Mutating an antibody Fv against Dictyostelium Protein costars

The starting design was a 233-residue antibody Fv that sat mainly on one loop of its target, Protein costars from Dictyostelium discoideum. All structures and binding effects described here came from computational prediction, and none from laboratory tests.

Target sequence: MDVDHEVKELVKFIKKLGTKGADGKYSVKYGVLFNDDDVANFFEALVGTLKAAKKRGIITFQGEILLQRVHDNVDVILLKDE

Starting design: VH: QVQLVQSGAEVKKPGASVKVSCKASGYTFTDYLINWVRQAPGQGLEWMGWILPIEGLTDYAQKVQGRVTMTADTSTSTAYMDLRSLRSDDTAVYYCARELFEGNSAKIDVWGQGTTVTVSS VL: DIVMTQTPLSLSVTPGQPASISCKSSQSLVDGRGRILLYWYLQKPGQPPQLLIYELSNRYSGVPDRFSGSGSGTDFTLKISRVEAEDVGIYYCMQDLNLPPTFGQGTKVEIK

Predicted starting complex, target first:
């Protein structure tokens, strides 16, 4: 699966599953993304897609990596609607 | 090849502390959990906690909470487990083990050779 | 904590014959994605544990296909289709659904 395509779909999932804060940015817990049925069916390696999106400045999250169970409560924040 | 090499055996008295080292090689040390698991003589396996080296984030088993500190030195790719206020029932072989996150799966896959800690009065 | 109960605790097997080890959990091991977070380890004499099966039925890299895992709900089985001399040791099931991860008591497999 093309990483560019995966990142675009990730943005859609963050908006679908997350909430828009007072700052105008969508945010969703990593555990909510990881456990969503549609996300699970779409991404072969969600962590890799999240790292690529952060490197591109499209999303941010606190810390260096998102691991299942470890980071379930870490916010994934949408920075660019792309 | 992925390898975890632990420090040598320790003999301690009750009330003392022990610090076990676990040097990693063959993979990106910072990005994966290091679990600590112990095995008392003739007994099964007991999870003690983990550390995520890149963040210094830890989680400890309730039984050892307050007596254990897990640390990592990313410059030497070495994890440490410091167990304080030792009791005779802390006598065990202590293992470090890498937890691999690959795709959407997680597995504790590579183990150190073990470090025997004997606590006797 | 999730309690893991293994049976039998000891098993003597004739070389080339099948072996089966049971593991029961005190609660379901199904996570939010529908995965079953059940693992099998072998600890050979004088060695650290080694991973055989992850997430119910997936063989870890390098594990022979004579090993298979199966189960549902709270009942799990490790099968060895043809036991070999190198399979001697103590087998542990482990759950990783809830902290702390917990292990069964172990099943010692010996050759007759």

Numbering runs sequentially along each chain. Binder residues carry VH or VL, and those without a prefix belong to the target. VH L33, VH W50, VH L52 and VH F101 covered the loop's nonpolar I65, L67 and V70. VH E99 and VL D96 formed salt bridges with R69, and VH E55 hydrogen-bonded to H71, while VL R33 and VL R35 reached F34 in a helix.

Round 1 combined VH L33I and VL R33F. The leucine had rested on V70, and the arginine had lain against F34 and A40, hydrogen-bonding to the F34 backbone. Introducing the pair decreased predicted affinity, so it was dropped. The variant had no reliable pose. Losing the hydrogen bond or moving the leucine's branch point could have hurt, but the two effects could not be separated.

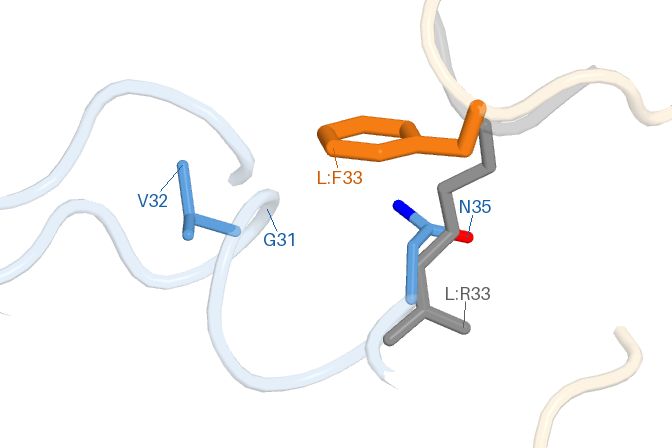
VL R33F near target G31, V32 and N35, with the old binder laid onto the new pose, the old side chain gray, the new one orange and target residues blue. These views use one predicted model apiece and draw its polar contacts as dashes; the discussion ignores those that don't recur across predictions.

Round 2 tried VH L57K, where the leucine had only grazed V70 and H71. With lysine in the sequence, computed affinity was higher, and this became the working design. The lysine lay against V70 and hydrogen-bonded to its backbone. It probably suited the spot because its carbon chain could pack while its amino group reached a carbonyl, to which leucine's side chain cannot bond.

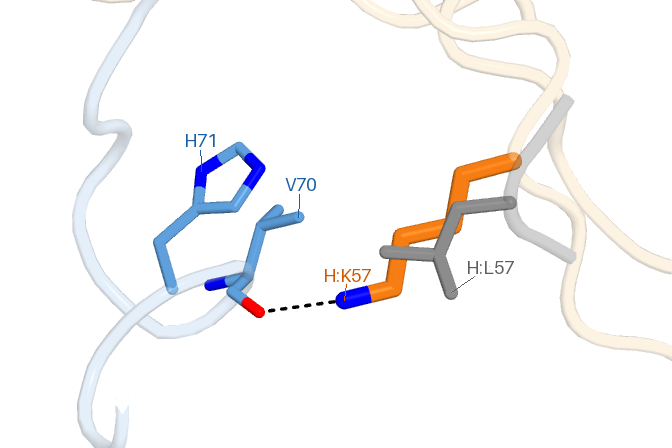
VH L57K beside target V70 and H71.

Round 3 made VH D31E, lengthening an aspartate that by then touched I65 and formed a salt bridge with K51. The variant was expected to bind about as well as the working design and was not kept. Glutamate made the same contacts, so either acid apparently served, and new contacts elsewhere with F34, N35 and R69 brought no clear gain.

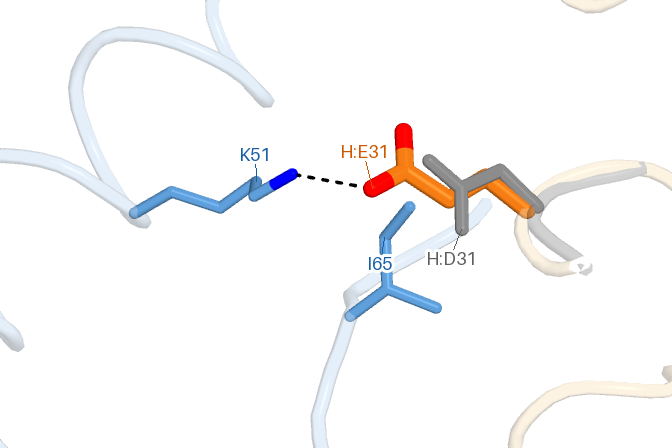
VH D31E beside target K51 and I65.

Round 4 paired VH F101T with VL R35S. The phenylalanine had covered L67 and Q68, while the arginine had touched F34 and hydrogen-bonded to Q68. Against the working design, the variant was predicted to bind slightly tighter, and both mutations were kept. Threonine held only L67, and serine made no lasting contact. Added packing by VH L33 on L67 and by VH L52 and VH I54 on I65 may have offset the losses, which included the K51 salt bridge.

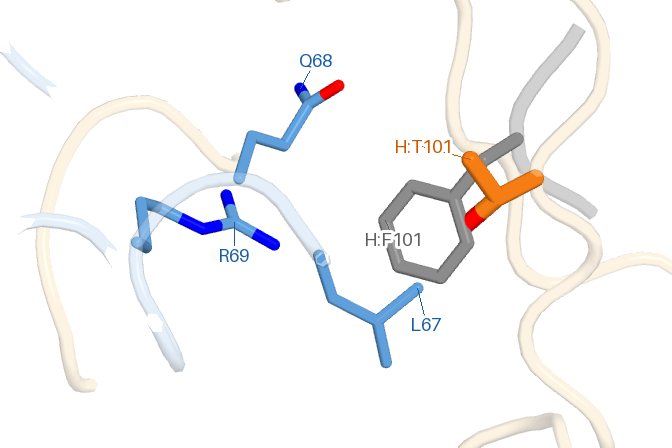
VH F101T beside target L67, Q68 and R69.

Round 5 made VH T101F and VH S105T. The threonine had touched L67, and the serine had no stable partner. This variant associated more readily in the prediction and became the working design. The restored ring covered L67 and Q68, and VH T105 skimmed Q68, which also gained packing from VH A106 and a hydrogen bond from the VH N104 backbone. The binder loop may have settled better around Q68, though neither mutation could be credited alone.

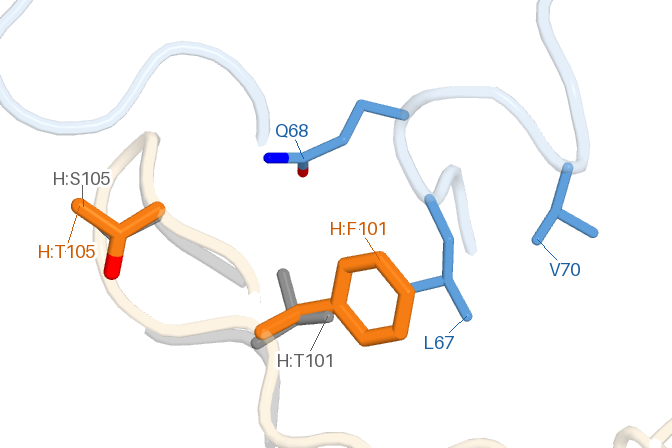
VH T101F and VH S105T beside target L67, Q68 and V70.

Round 6 tried VH N104M with VH T105R. The asparagine had touched F34 and hydrogen-bonded to the F43 backbone and, through its own backbone, to Q68, which the threonine skimmed. For modelled binding, the pair was very harmful and was discarded. Methionine touched F34 and L46 without either hydrogen bond, arginine found no steady partner, and VH A106 left Q68. Nonpolar packing was probably a poor substitute for those bonds.

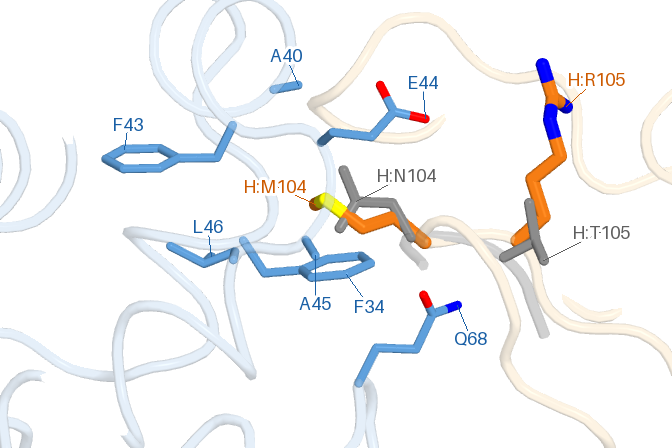
VH N104M and VH T105R near target F34, F43, L46 and Q68.

Round 7 made VH F101H, changing the ring that lay on L67 and Q68. Introducing histidine left predicted affinity about unchanged, so phenylalanine stayed. Histidine touched the same residues, suggesting that a smaller, more polar flat ring could do the same job.

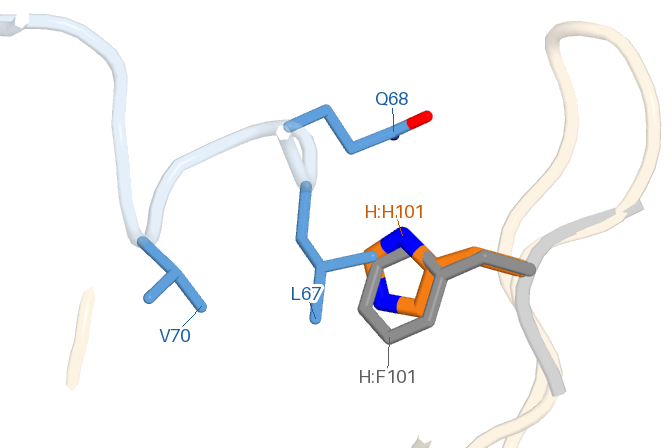
VH F101H beside target L67, Q68 and V70.

Round 8 combined VH I54L and VH K57L. The isoleucine had packed against E64 and I65, and the lysine had bonded to the V70 backbone. With both leucines in place, computed affinity was lower, and neither was kept. VH L54 retained only I65, while VH L57 merely brushed V70. Given round 2, the lost hydrogen bond was a likely contributor.

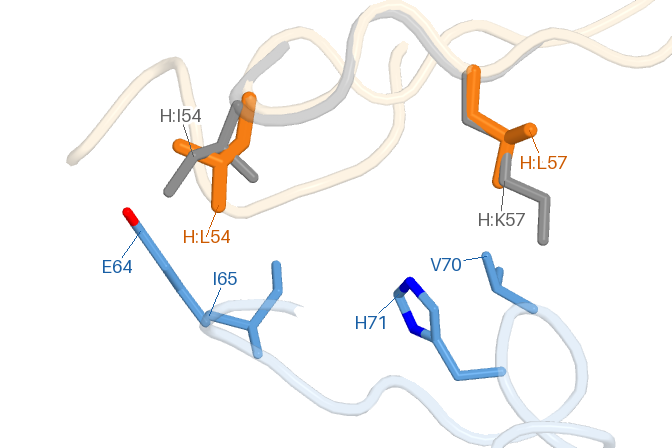
VH I54L and VH K57L beside target E64, I65, V70 and H71.

Round 9 paired VH F101W with VL D96Q, replacing the ring on L67 and Q68 and an acid bridged to R69. The variant was expected to bind less tightly than the working design and was set aside. Tryptophan kept the ring's contacts and added F34. Glutamine preserved a backbone hydrogen bond to R69 but could not form the salt bridge. The missing charge was a plausible cause, although tryptophan's bulk could also have mattered.

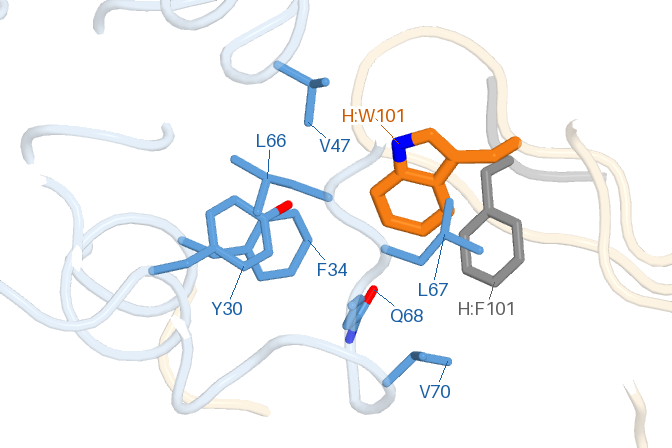
VH F101W near target F34, L67, Q68 and V70.

Round 10 tried VH D31E with VH K57L. The aspartate now only grazed I65 and L67, while the lysine held the V70 backbone. Compared with the working design, predicted binding was weaker, and the pair was dropped. Glutamate packed against I65, but VH L52 and VH I54 came off it. Leucine again gave up the V70 hydrogen bond, which seemed the likelier cost.

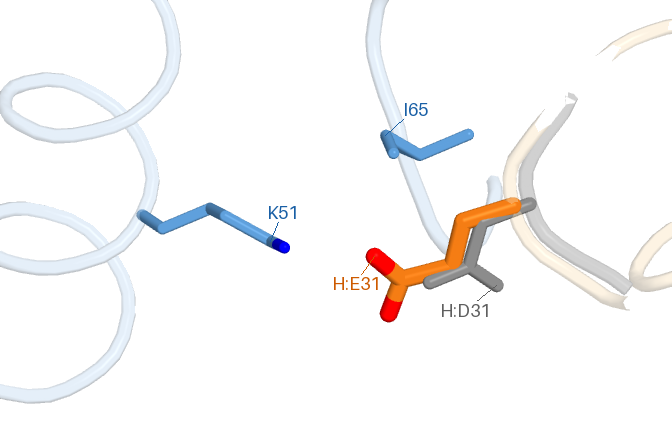
VH D31E beside target K51 and I65.

Round 11 made VH E55H, where the glutamate had lain against H71 and hydrogen-bonded to it. The variant was predicted to associate far less readily and was rejected. No dependable pose emerged, but a shorter, mostly neutral ring may have been unable to replace a flexible carboxylate as the partner of H71.

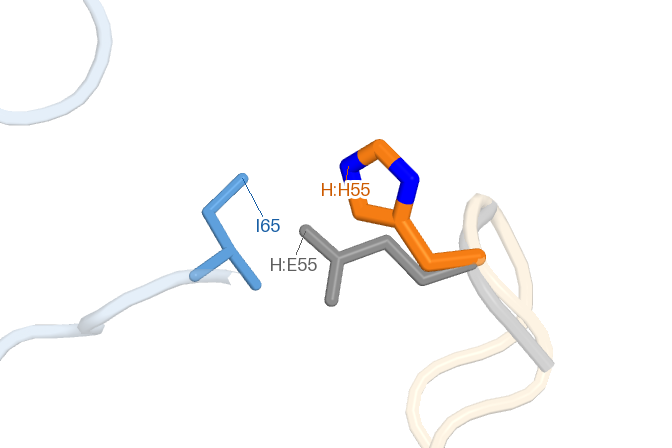
VH E55H near target I65, with the old binder laid onto the new pose.

Round 12 tried VH A106Q, at an alanine that sat against Q68. For computed binding, the mutation was harmful, so alanine stayed. Glutamine only brushed Q68 and R69, VH F101 lost Q68, and VH L52 and VH I54 lost I65. Despite some new contacts elsewhere, the longer side chain probably disturbed a close fit.

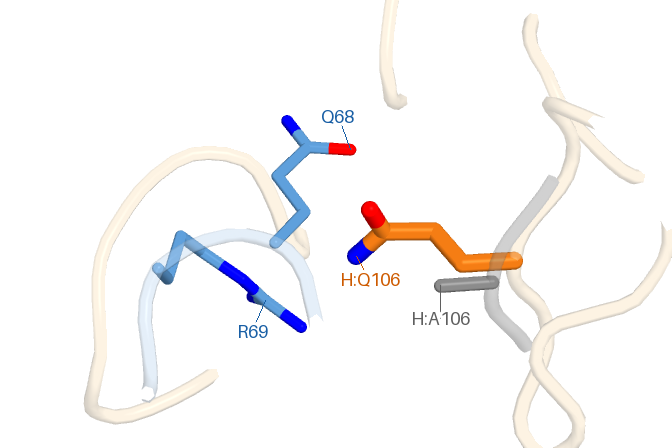
VH A106Q beside target Q68 and R69.

Round 13 made VH L52W, replacing a leucine nestled against I65 and L67. Introducing tryptophan sharply decreased predicted affinity, and it was not kept. The binder could not be placed with confidence. The large, rigid ring may simply not have fitted where leucine did.

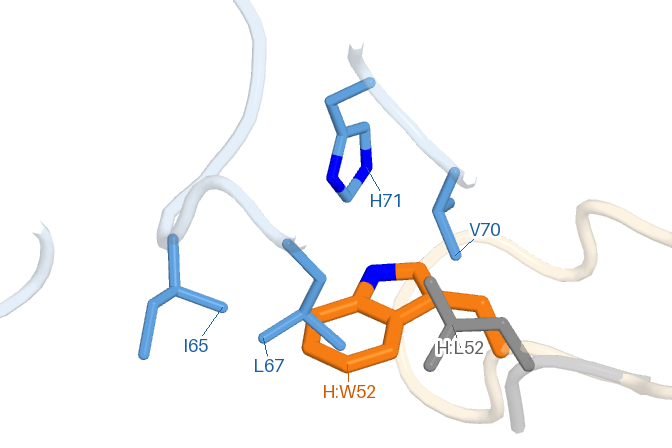
VH L52W near target I65, L67, V70 and H71.

Round 14 tried VH F101M, again at the ring covering L67 and Q68. With methionine there, modelled affinity was far lower, and phenylalanine stayed. The pose was too uncertain for contacts to explain this. A flexible chain may have supported the loop poorly, but a ring was not strictly required, since threonine had been tolerated alongside VL R35S.

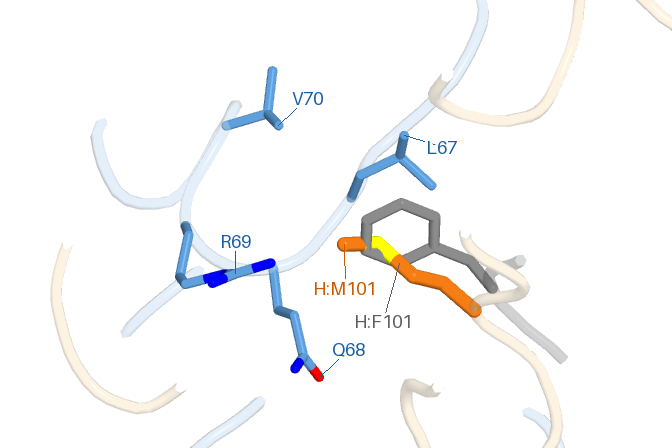
VH F101M near target L67, Q68, R69 and V70.

Round 15 combined VH K57L and VL L97K. The old lysine had bonded to the V70 backbone, and the old leucine had scarcely reached R69. The variant was expected to bind less tightly than the working design and was dropped. VH L57 only grazed V70, and VL K97 only grazed R69. The lost hydrogen bond probably mattered again, and a positive charge near R69 may have added to the cost.

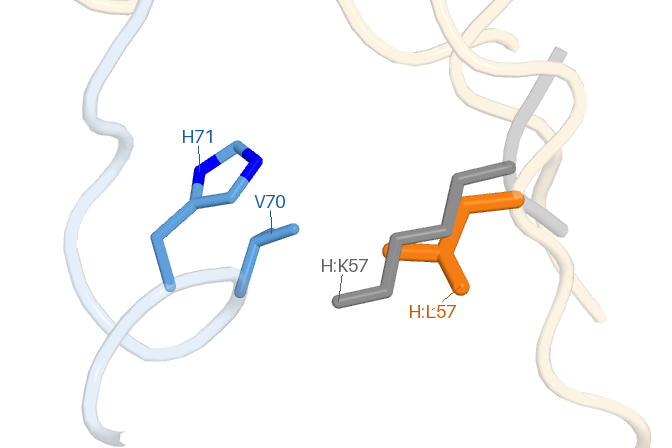
VH K57L beside target V70 and H71.

Round 16 made VH D31E alone, with the aspartate in marginal contact with I65 and L67. Against the working design, the variant was predicted to bind tighter, and it was carried forward. Glutamate touched the same residues just as lightly, so the contacts explained neither the gain nor the difference from round 3.

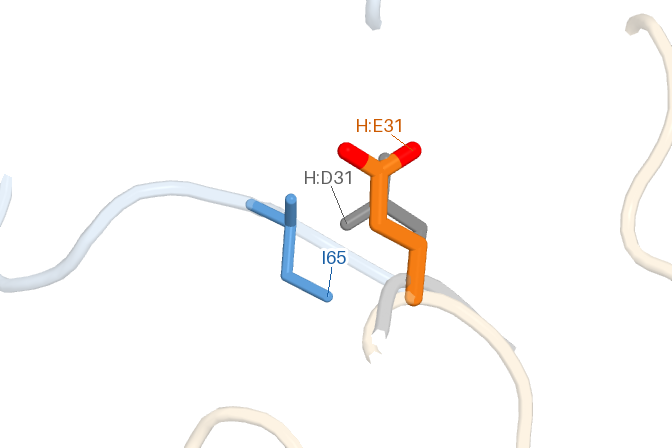
VH D31E beside target I65.

Round 17 tried VH E99T, at a glutamate that formed a salt bridge with R69. The variant associated less readily in the prediction and was not kept. Threonine had no stable target contact, probably being too short as well as uncharged, and a new salt bridge from VH E31 to K51 apparently did not compensate.

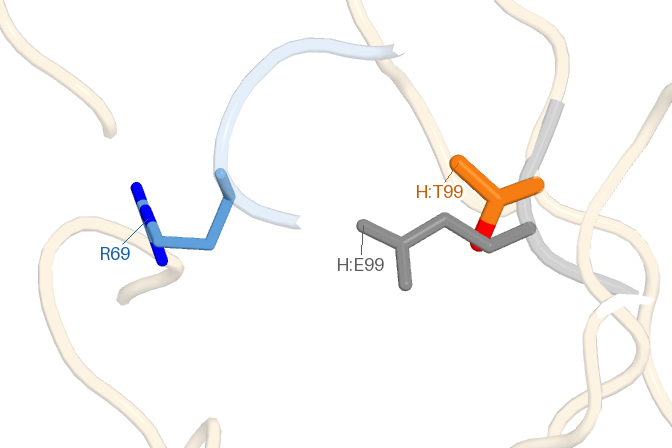
VH E99T beside target R69.

The best design overall came from round 16 and carried VH D31E, VH L57K, VH S105T and VL R35S. It was predicted to bind far better than the start, with moderate confidence in the modelled interface.

Final design: VH: QVQLVQSGAEVKKPGASVKVSCKASGYTFTEYLINWVRQAPGQGLEWMGWILPIEGKTDYAQKVQGRVTMTADTSTSTAYMDLRSLRSDDTAVYYCARELFEGNTAKIDVWGQGTTVTVSS VL: DIVMTQTPLSLSVTPGQPASISCKSSQSLVDGRGSILLYWYLQKPGQPPQLLIYELSNRYSGVPDRFSGSGSGTDFTLKISRVEAEDVGIYYCMQDLNLPPTFGQGTKVEIK

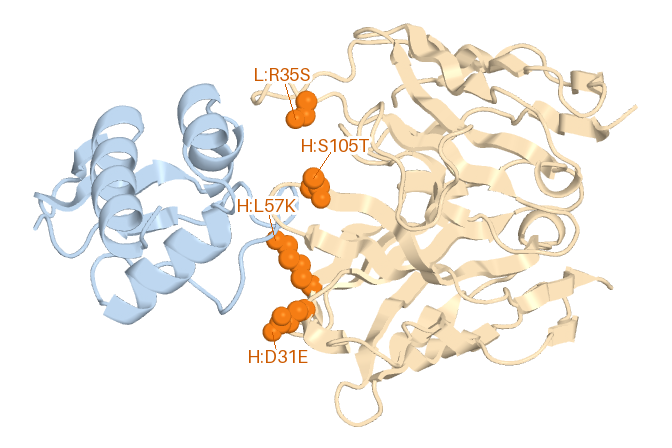
The whole final complex, with the target pale blue, the binder pale orange and side chains that differ from the start as orange spheres.

The predictions favored a binder that covered the nonpolar side chains of the E64 to H71 loop and gave its polar groups partners. That meant aliphatic residues at VH L33, VH L52 and VH I54, plus the VH W50 ring, over I65, L67 and V70. It also meant phenylalanine or histidine at VH 101 and a small VH A106 against Q68. The favored polar partners were the acids VH E99 and VL D96 for R69, VH E55 for H71, and VH K57 for the V70 backbone. Beside the loop, VH N104 bonded to the backbone of F43, E44 and L46, and VL R33 lay on F34, N35 and A40, though these two and VL D96 were only mutated in pairs. Glutamate at VH 31 helped in one background, for no visible reason.

The predictions disfavored removing the acids around R69 and H71, trading hydrogen bonds to the target backbone for nonpolar side chains, adding bulk at VH 52 or VH 106, and putting methionine at VH 101.